# Reading a nanobody interface with a Sphingobium DUF35 protein

The starting design is a nanobody that rests all three of its CDR loops against a DUF35 domain-containing protein from an unclassified Sphingobium. The structures here are modeled, so every effect on binding should be read as a prediction rather than a measurement.

Target sequence, possibly one domain of the protein: MTMPGPLFEAPRQAPWLAPYWEGLGVGELRLPRCSVCGRWEWYPVESGPACPDGHYVWEAVGPLATVFTCTRVDRPLLPGITQSYMTGLIVTDRAPDCRIAALFDESAGPVSIGARVRLSISGAGESAFPYFTLESMS

Starting nanobody: QVQLQESGGGLVQAGGSLRLSCKASGITKLILLMTWYRQAPGKERELVALIDFVDTTKTVDSVKGRFTISRDNVQNTVYLEMNNLKPEDTAVYYCNAVLLGEPPAYWGQGTQVTVSS

The predicted pose of the binder on its target:
């Protein structure tokens, strides 16, 4: 039996962010922008953007991203997390001022600041889990 | 079982400060997002501030510059530092957590903040 993953649970737990998690489930990194001024906002405000009569329009900005910061958590403090993990912030070409929290998978090579990474889904169905992995050079 | 416990509310004069705490216990998975909400009598619950697992923060415009969210990963505790409090900040403040692979959404019991004029 596998534990449910974030792509299954997070839309149920934070519906105002559901398009983000649903996008990850189909291999897209989606961010909201205001329908009036076009500004990207991460995180969005649950009640909507500041512009009068505005609403969020969710658009794909990846799966490709660049590592803005990263760090290794070598001794996780939580009892249920027993292995070290890499985490940090990514940015995308389309929304360069939005810094997005990411978990990194280093199976395709080490992840460092400035590296190009791609959204990758590990597992399937309810247990699917989003990571960003080193992108092969084009 | 995951539990969230808010504390730090109370009665304060306008212009004063309070620090709210939300301590999470029973955590076995990464907390992806911690959010503070508030609800005044007769109004819908509204977002105040959030912090994610890499310490990215967001605060709503009505409290920006006055409220600061932070977390202590060792204590699994999230704080809301509230400064220059105004009567319109009077509400019950709730914390909420979204965890990796843990249903359902977790809410605390709430802590009352009352700001007198």
């Amino acid at each position: 039996m596998t534990m449910p993953g974030p792509l299954f649970e997070a839309p149920r737990q934070a519906p105002w962010l559901a398009p983000y998690w649903e996008g990850l489930g189909v291999g897209e990194l989606r961010l909201p922008r205001c329908s009036v001024c076009g500004r990207w906002e991460w995180y969005p405000v649950e009640s909507g953007p500041a512009c009068p009569d505005g609403h969020y329009v969710w658009e794909a900005v990846g799966p490709l991203a660049t590592v803005f910061t990263c760090t290794r958590v070598d001794r996780p403090l939580l009892p249920g997390i027993t292995q070290s993990y890499m985490t940090g912030l990514i940015v995308t070409d389309r929304a360069p001022d939005c810094r997005i929290a990411a978990l990194f998978d280093e199976s395709a090579g080490p992840v460092s600041i400035g590296a190009r990474v791609r959204l990758s889904i590990s597992g399937a169905g309810e247990s699917a889990f989003p990571y960003f992995t080193l992108e092969s050079m084009s | 079982q995951v539990q969230l416990q808010e504390s730090g509310g109370g009665l304060v004069q306008a212009g004063g400060s309070l620090r709210l705490s939300c301590k999470a216990s029973g955590i076995t998975k990464l907390i992806l997002l911690m959010t503070w909400y508030r609800q005044a009598p007769g109004k819908e619950r509204e977002l105040v501030a959030l912090i994610d697992f890499v310490d990215t923060t967001k605060t709503v415009d009505s409290v920006k510059g006055r409220f600061t969210i932070s977390r202590d990963n060792v204590q699994n505790t999230v704080y809301l530092e509230m400064n220059n409090l105004k009567p319109e900040d009077t509400a019950v403040y709730y914390c909420n957590a979204v965890l990796l692979g843990e249903p359902p959404a977790y809410w605390g019991q709430g802590t009352q903040v009352t700001v007198s004029s």

Numbering runs sequentially along each chain, with no antibody scheme. CDR2 supplies much of the interface. Its Phe53 lies against target strand residues Ala101, Ala102 and Leu103, while its Val54 meets Thr87, Gly88, Leu89 and Ala101. Binder residues Leu33, Leu50, Asp52 and Thr56 gather around the target's Tyr43, with Asp52 hydrogen bonding to it, and binder Lys58 forms a salt bridge with target Glu41. In CDR1, Leu32 touches the target's Trp21. In CDR3, Val98 and Ala105 meet target Gln13, and Leu100 reaches target Pro6 and Phe129.

Each mutant is made from the template, meaning the best design so far, and compared with it.

## CDR2 against Tyr43 and the target strands

The mutation L50I gives a predicted loss. Binder Leu50 rests against target Tyr43, whereas the isoleucine mutant cannot be placed on the target with confidence. Isoleucine is just as large and similarly hydrophobic, but it branches closer to the backbone, so shape is a plausible cause.

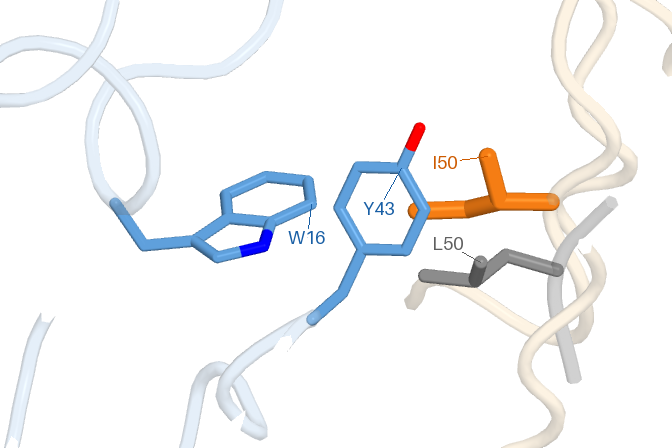
L50I beside target Trp16 and Tyr43, with the old side chain in gray, the new one in orange and target residues in blue. Only one of the repeated predictions is pictured each time, with dashes for its possible hydrogen bonds; a bond that most other predictions lack is treated as absent in the text.

F53V is computed to be strongly unfavorable. The template's phenylalanine covers target Ala101, Ala102 and Leu103, and the mutant has no reliable pose. Alanines leave room for a large partner to approach a strand, and valine is probably too short to cover this surface.

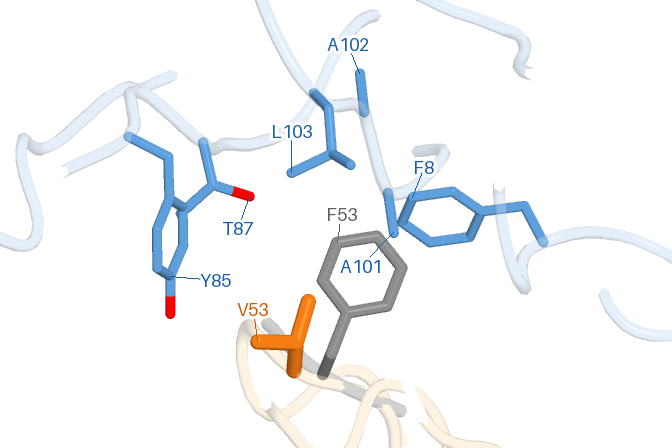
F53V with target Phe8, Tyr85, Thr87 and Ala101 through Leu103.

With L50Y, predicted binding is about unchanged, and the template keeps its leucine. The nanobody adopts a different pose, in which Tyr50 only grazes target Gln13 instead of lying against Tyr43. The tie therefore compares two arrangements and does not show that tyrosine fits the leucine's site.

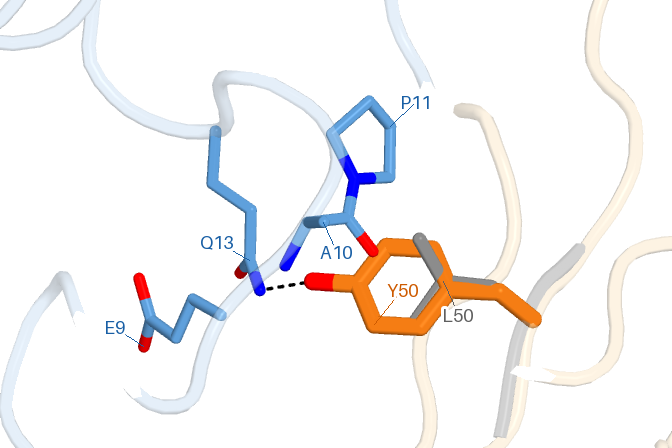
L50Y near target Glu9, Ala10, Pro11 and Gln13, with the old binder laid onto the new pose.

L50E brings a large predicted loss. No trustworthy pose emerges, but in the template's arrangement a carboxylate would replace the hydrocarbon next to target Tyr43. Removing water from a charge without giving it a partner is costly, which may explain why glutamate fares worse than either uncharged replacement.

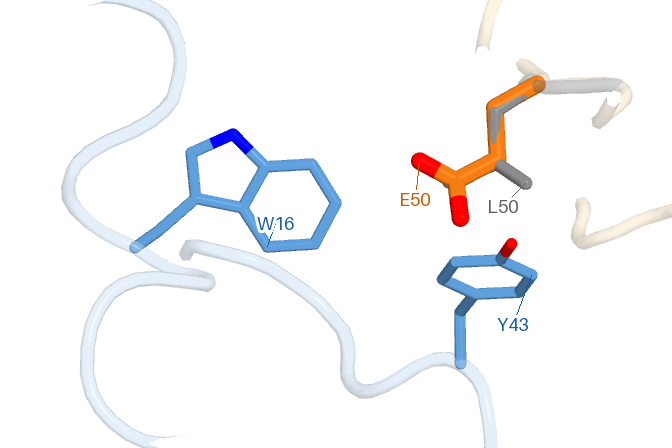
L50E laid onto the earlier design's pose, beside target Trp16 and Tyr43.

## Packing across CDR1 and CDR2

In CDR1, L30Y is computed to be unfavorable. Leu30 lightly brushes a largely hydrophobic patch of target Leu78, Ile81, Tyr85 and Leu103, and the mutant's placement is uncertain. Light contact need not mean spare room, and a rigid ring with a polar tip may fit this patch poorly.

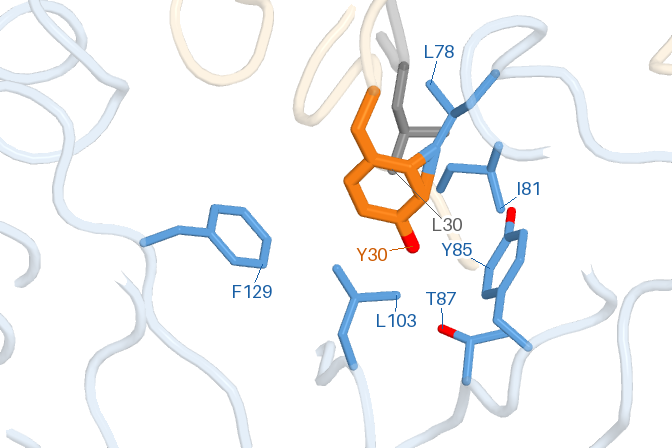
L30Y among target Leu78, Ile81, Tyr85, Thr87, Leu103 and Phe129.

A predicted loss follows from T56V in CDR2. Thr56 sits against target Tyr43, while the valine mutant yields no dependable pose. Valine keeps nearly the same shape but trades a hydroxyl for a methyl, suggesting that polarity is useful here. The template shows no hydrogen bond from that hydroxyl to the target, however, so the contacts leave the cause open.

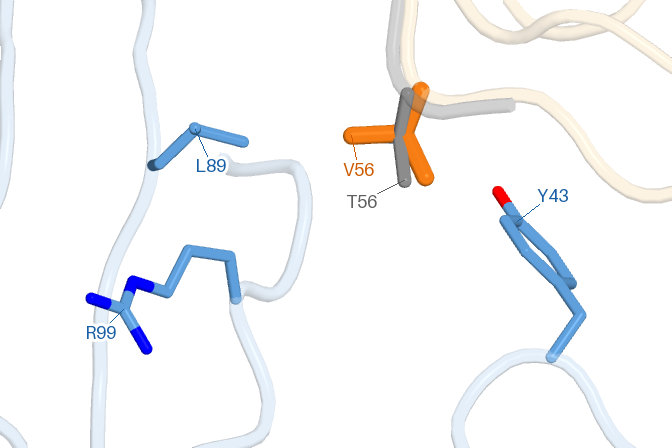
T56V with target Tyr43, Leu89 and Arg99.

T28S, in CDR1, is computed to be roughly neutral and is not carried forward. Thr28 only skims target Gly80 and Ile81, whereas Ser28 makes a main-chain hydrogen bond with the Gly80 backbone. Elsewhere, binder Val98 loses its packing against target Gln13. The two changes may offset each other, and a bond between backbones does not require serine in particular.

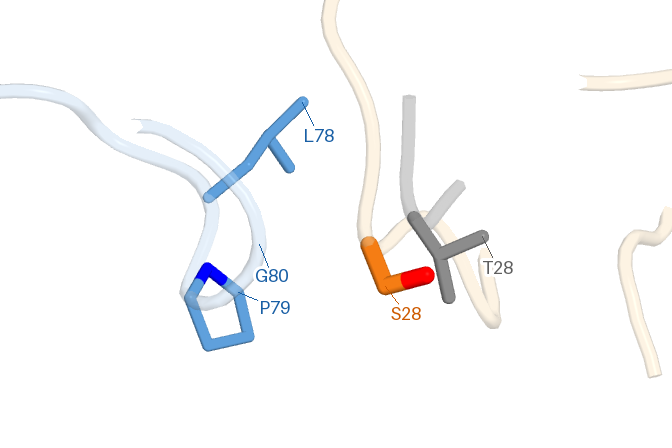
T28S beside target Leu78, Pro79 and Gly80.

For F53I, the result is a large predicted loss. The ring that lies over target Ala101 through Leu103 is gone, and the model no longer settles on a pose. Isoleucine and valine both fall well short, so hydrophobicity alone seems insufficient. The strand probably favors the reach and flat face of phenylalanine.

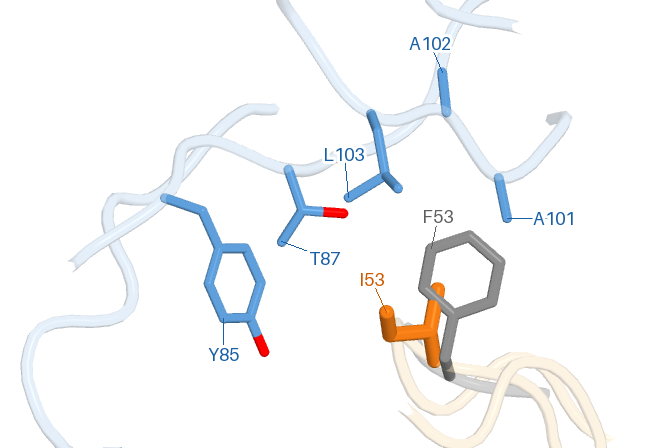
F53I with target Tyr85, Thr87 and Ala101 through Leu103.

L32Y, in CDR1, gives a predicted gain, and this mutant becomes the template. Both leucine and tyrosine lie against Trp21 in a target helix, but an aromatic ring may match the broad indole surface better. A hydrogen bond also appears between the backbone of binder Leu47 and target Glu46, so part of the benefit could arise away from the mutation.

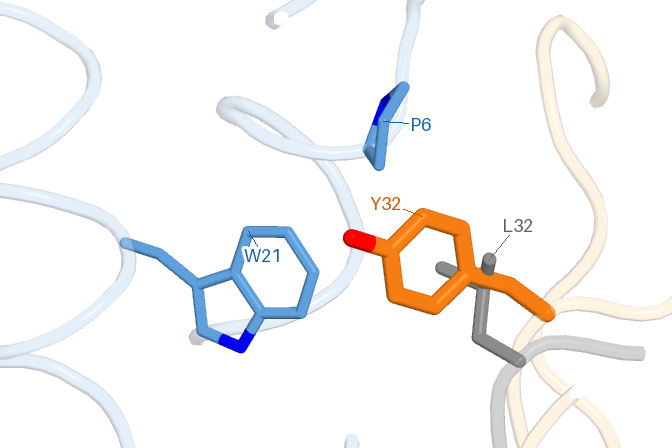
L32Y beside target Pro6 and Trp21.

## CDR2 and CDR3 at the target's loops

K58H is computed to be highly unfavorable. In the current template, Lys58 pairs with target Glu41, hydrogen bonds to the Tyr43 backbone and lies against Tyr43. The histidine mutant cannot be positioned reliably. Histidine is shorter and mostly uncharged at neutral pH, so it probably cannot replace the salt bridge.

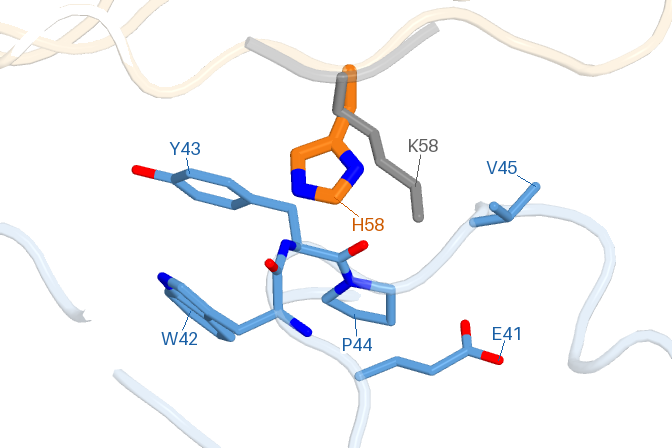
K58H with target Glu41 through Val45.

In CDR3, P103R is computed to be favorable, and it joins L32Y in the template. Binder Pro103 makes only glancing contact with target Glu9. Arg103 lies against target Glu126 and forms a salt bridge with it, while the binder's framework Tyr37 gains a hydrogen bond to target Trp16. The mutation both adds a charge and frees the backbone from proline's ring, and this comparison alone cannot separate the two effects.

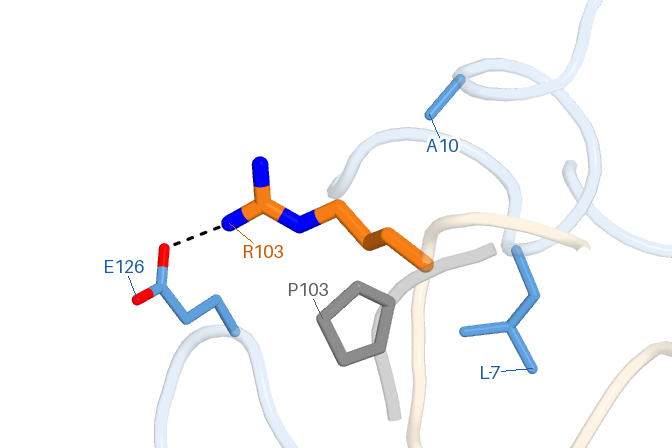
P103R near target Leu7, Ala10 and Glu126, with the old binder laid onto the new pose.

K58F produces a large predicted loss. Lys58 now touches target Val45 as well as Glu41 and Tyr43, and no convincing pose is found with phenylalanine. A ring could in principle supply packing, but it offers neither a charge for Glu41 nor a hydrogen bond donor for the Tyr43 backbone, which likely accounts for the loss.

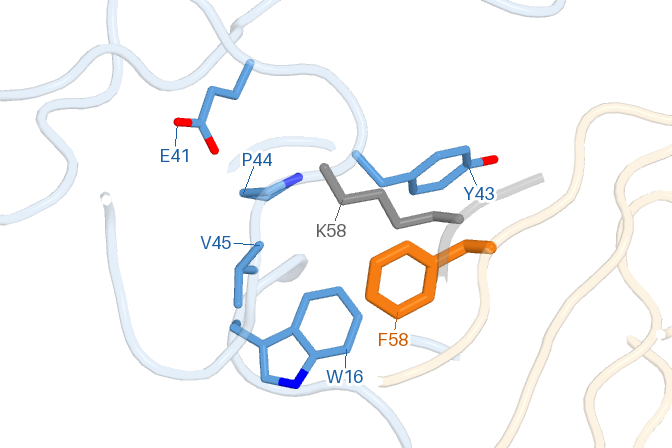
K58F with target Trp16, Glu41, Tyr43, Pro44 and Val45.

The mutation K58N is computed to be very unfavorable. Asn58 still rests against target Tyr43, but the salt bridge, backbone hydrogen bond and Val45 contact disappear. As the pose shifts, binder Tyr37 and Phe53 gain packing on target Gln13 and Thr87, respectively. Meanwhile, binder Leu33 loses its packing on Tyr43, and binder Tyr37 and Leu50 lose their interactions with target Trp16. A short, neutral amide apparently cannot stand in for lysine's long, charged side chain.

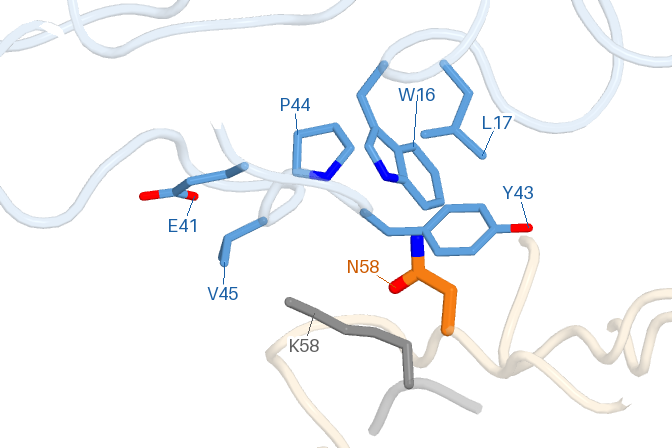
K58N among target Trp16, Leu17, Glu41, Tyr43 and Val45.

R103G leaves predicted binding about level, so arginine stays in the template. Gly103 scarcely reaches target Pro6 and Glu126, and the salt bridge is gone. The pose shifts and CDR1 changes partners: Leu30 gives up target Leu103 for a backbone hydrogen bond to Tyr85, Tyr32 picks up Leu103, and Leu33 moves from target Tyr43 to Trp21. Binder Tyr37 also loses its bond to target Trp16. Since glycine matches arginine, the earlier gain may owe more to removing proline than to adding charge, although the new contacts could also be compensating.

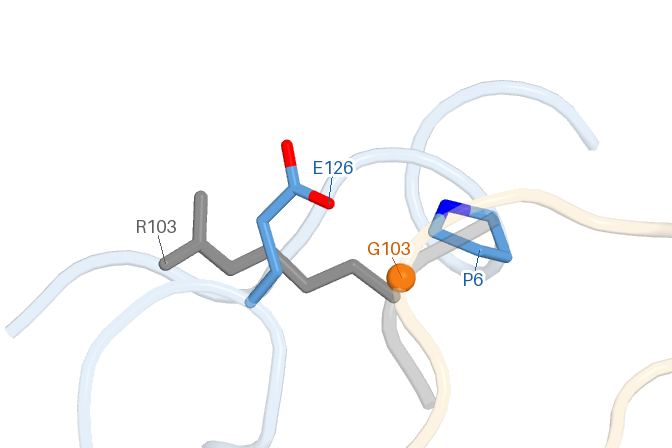
R103G near target Pro6 and Glu126, with the old binder laid onto the new pose.

From K58Y comes a large predicted loss. Tyr58 hydrogen bonds to the backbones of target Trp42 and Tyr43 and lies against both residues and Val45, but it makes no salt bridge with Glu41. The pose also shifts, costing binder Leu33, Tyr37 and Val54 their respective interactions with target Tyr43, Trp16 and Leu89. Extensive local contact seems unable to repay the missing charge and the disturbance elsewhere.

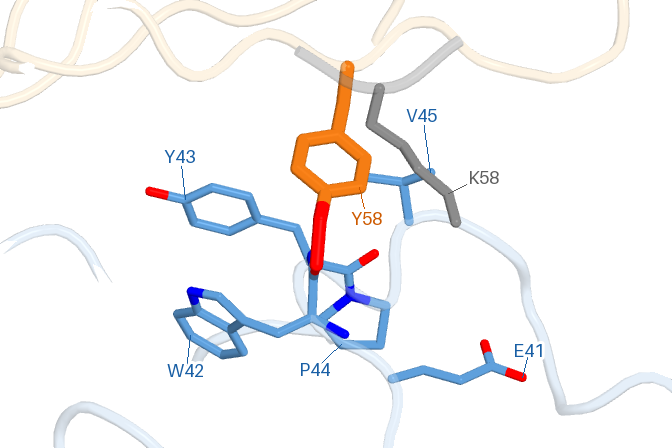
K58Y with target Glu41 through Val45.

## The interface as a whole

The best design carries L32Y and P103R. It shows a large predicted gain over the start, and its interface is modeled with moderate confidence.

Final nanobody: QVQLQESGGGLVQAGGSLRLSCKASGITKLIYLMTWYRQAPGKERELVALIDFVDTTKTVDSVKGRFTISRDNVQNTVYLEMNNLKPEDTAVYYCNAVLLGERPAYWGQGTQVTVSS

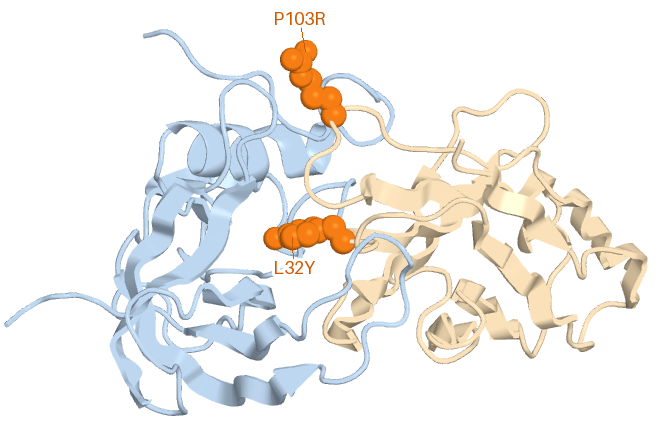
The final complex, with the target in pale blue, the binder in pale orange and the side chains changed by L32Y and P103R as orange spheres.

The predictions favor a binder anchored through CDR2. That means phenylalanine at position 53 over the target's Ala101 to Leu103 strand, with Val54 alongside, and lysine at 58 to reach both target Glu41 and the Tyr43 backbone. Around Tyr43, they support keeping binder Leu50 and Thr56, while Leu33 and Asp52, like Val54, make contacts whose importance is untested.

Beyond this core, the predictions prefer tyrosine to leucine at binder position 32, against target Trp21. At binder position 103 they prefer arginine to proline, with glycine doing about as well as arginine, and at 28 they accept either threonine or serine. They argue against beta-branched aliphatic residues at 50, 53 and 56, a negative charge at 50, tyrosine at 30, and aromatic or short polar replacements for Lys58.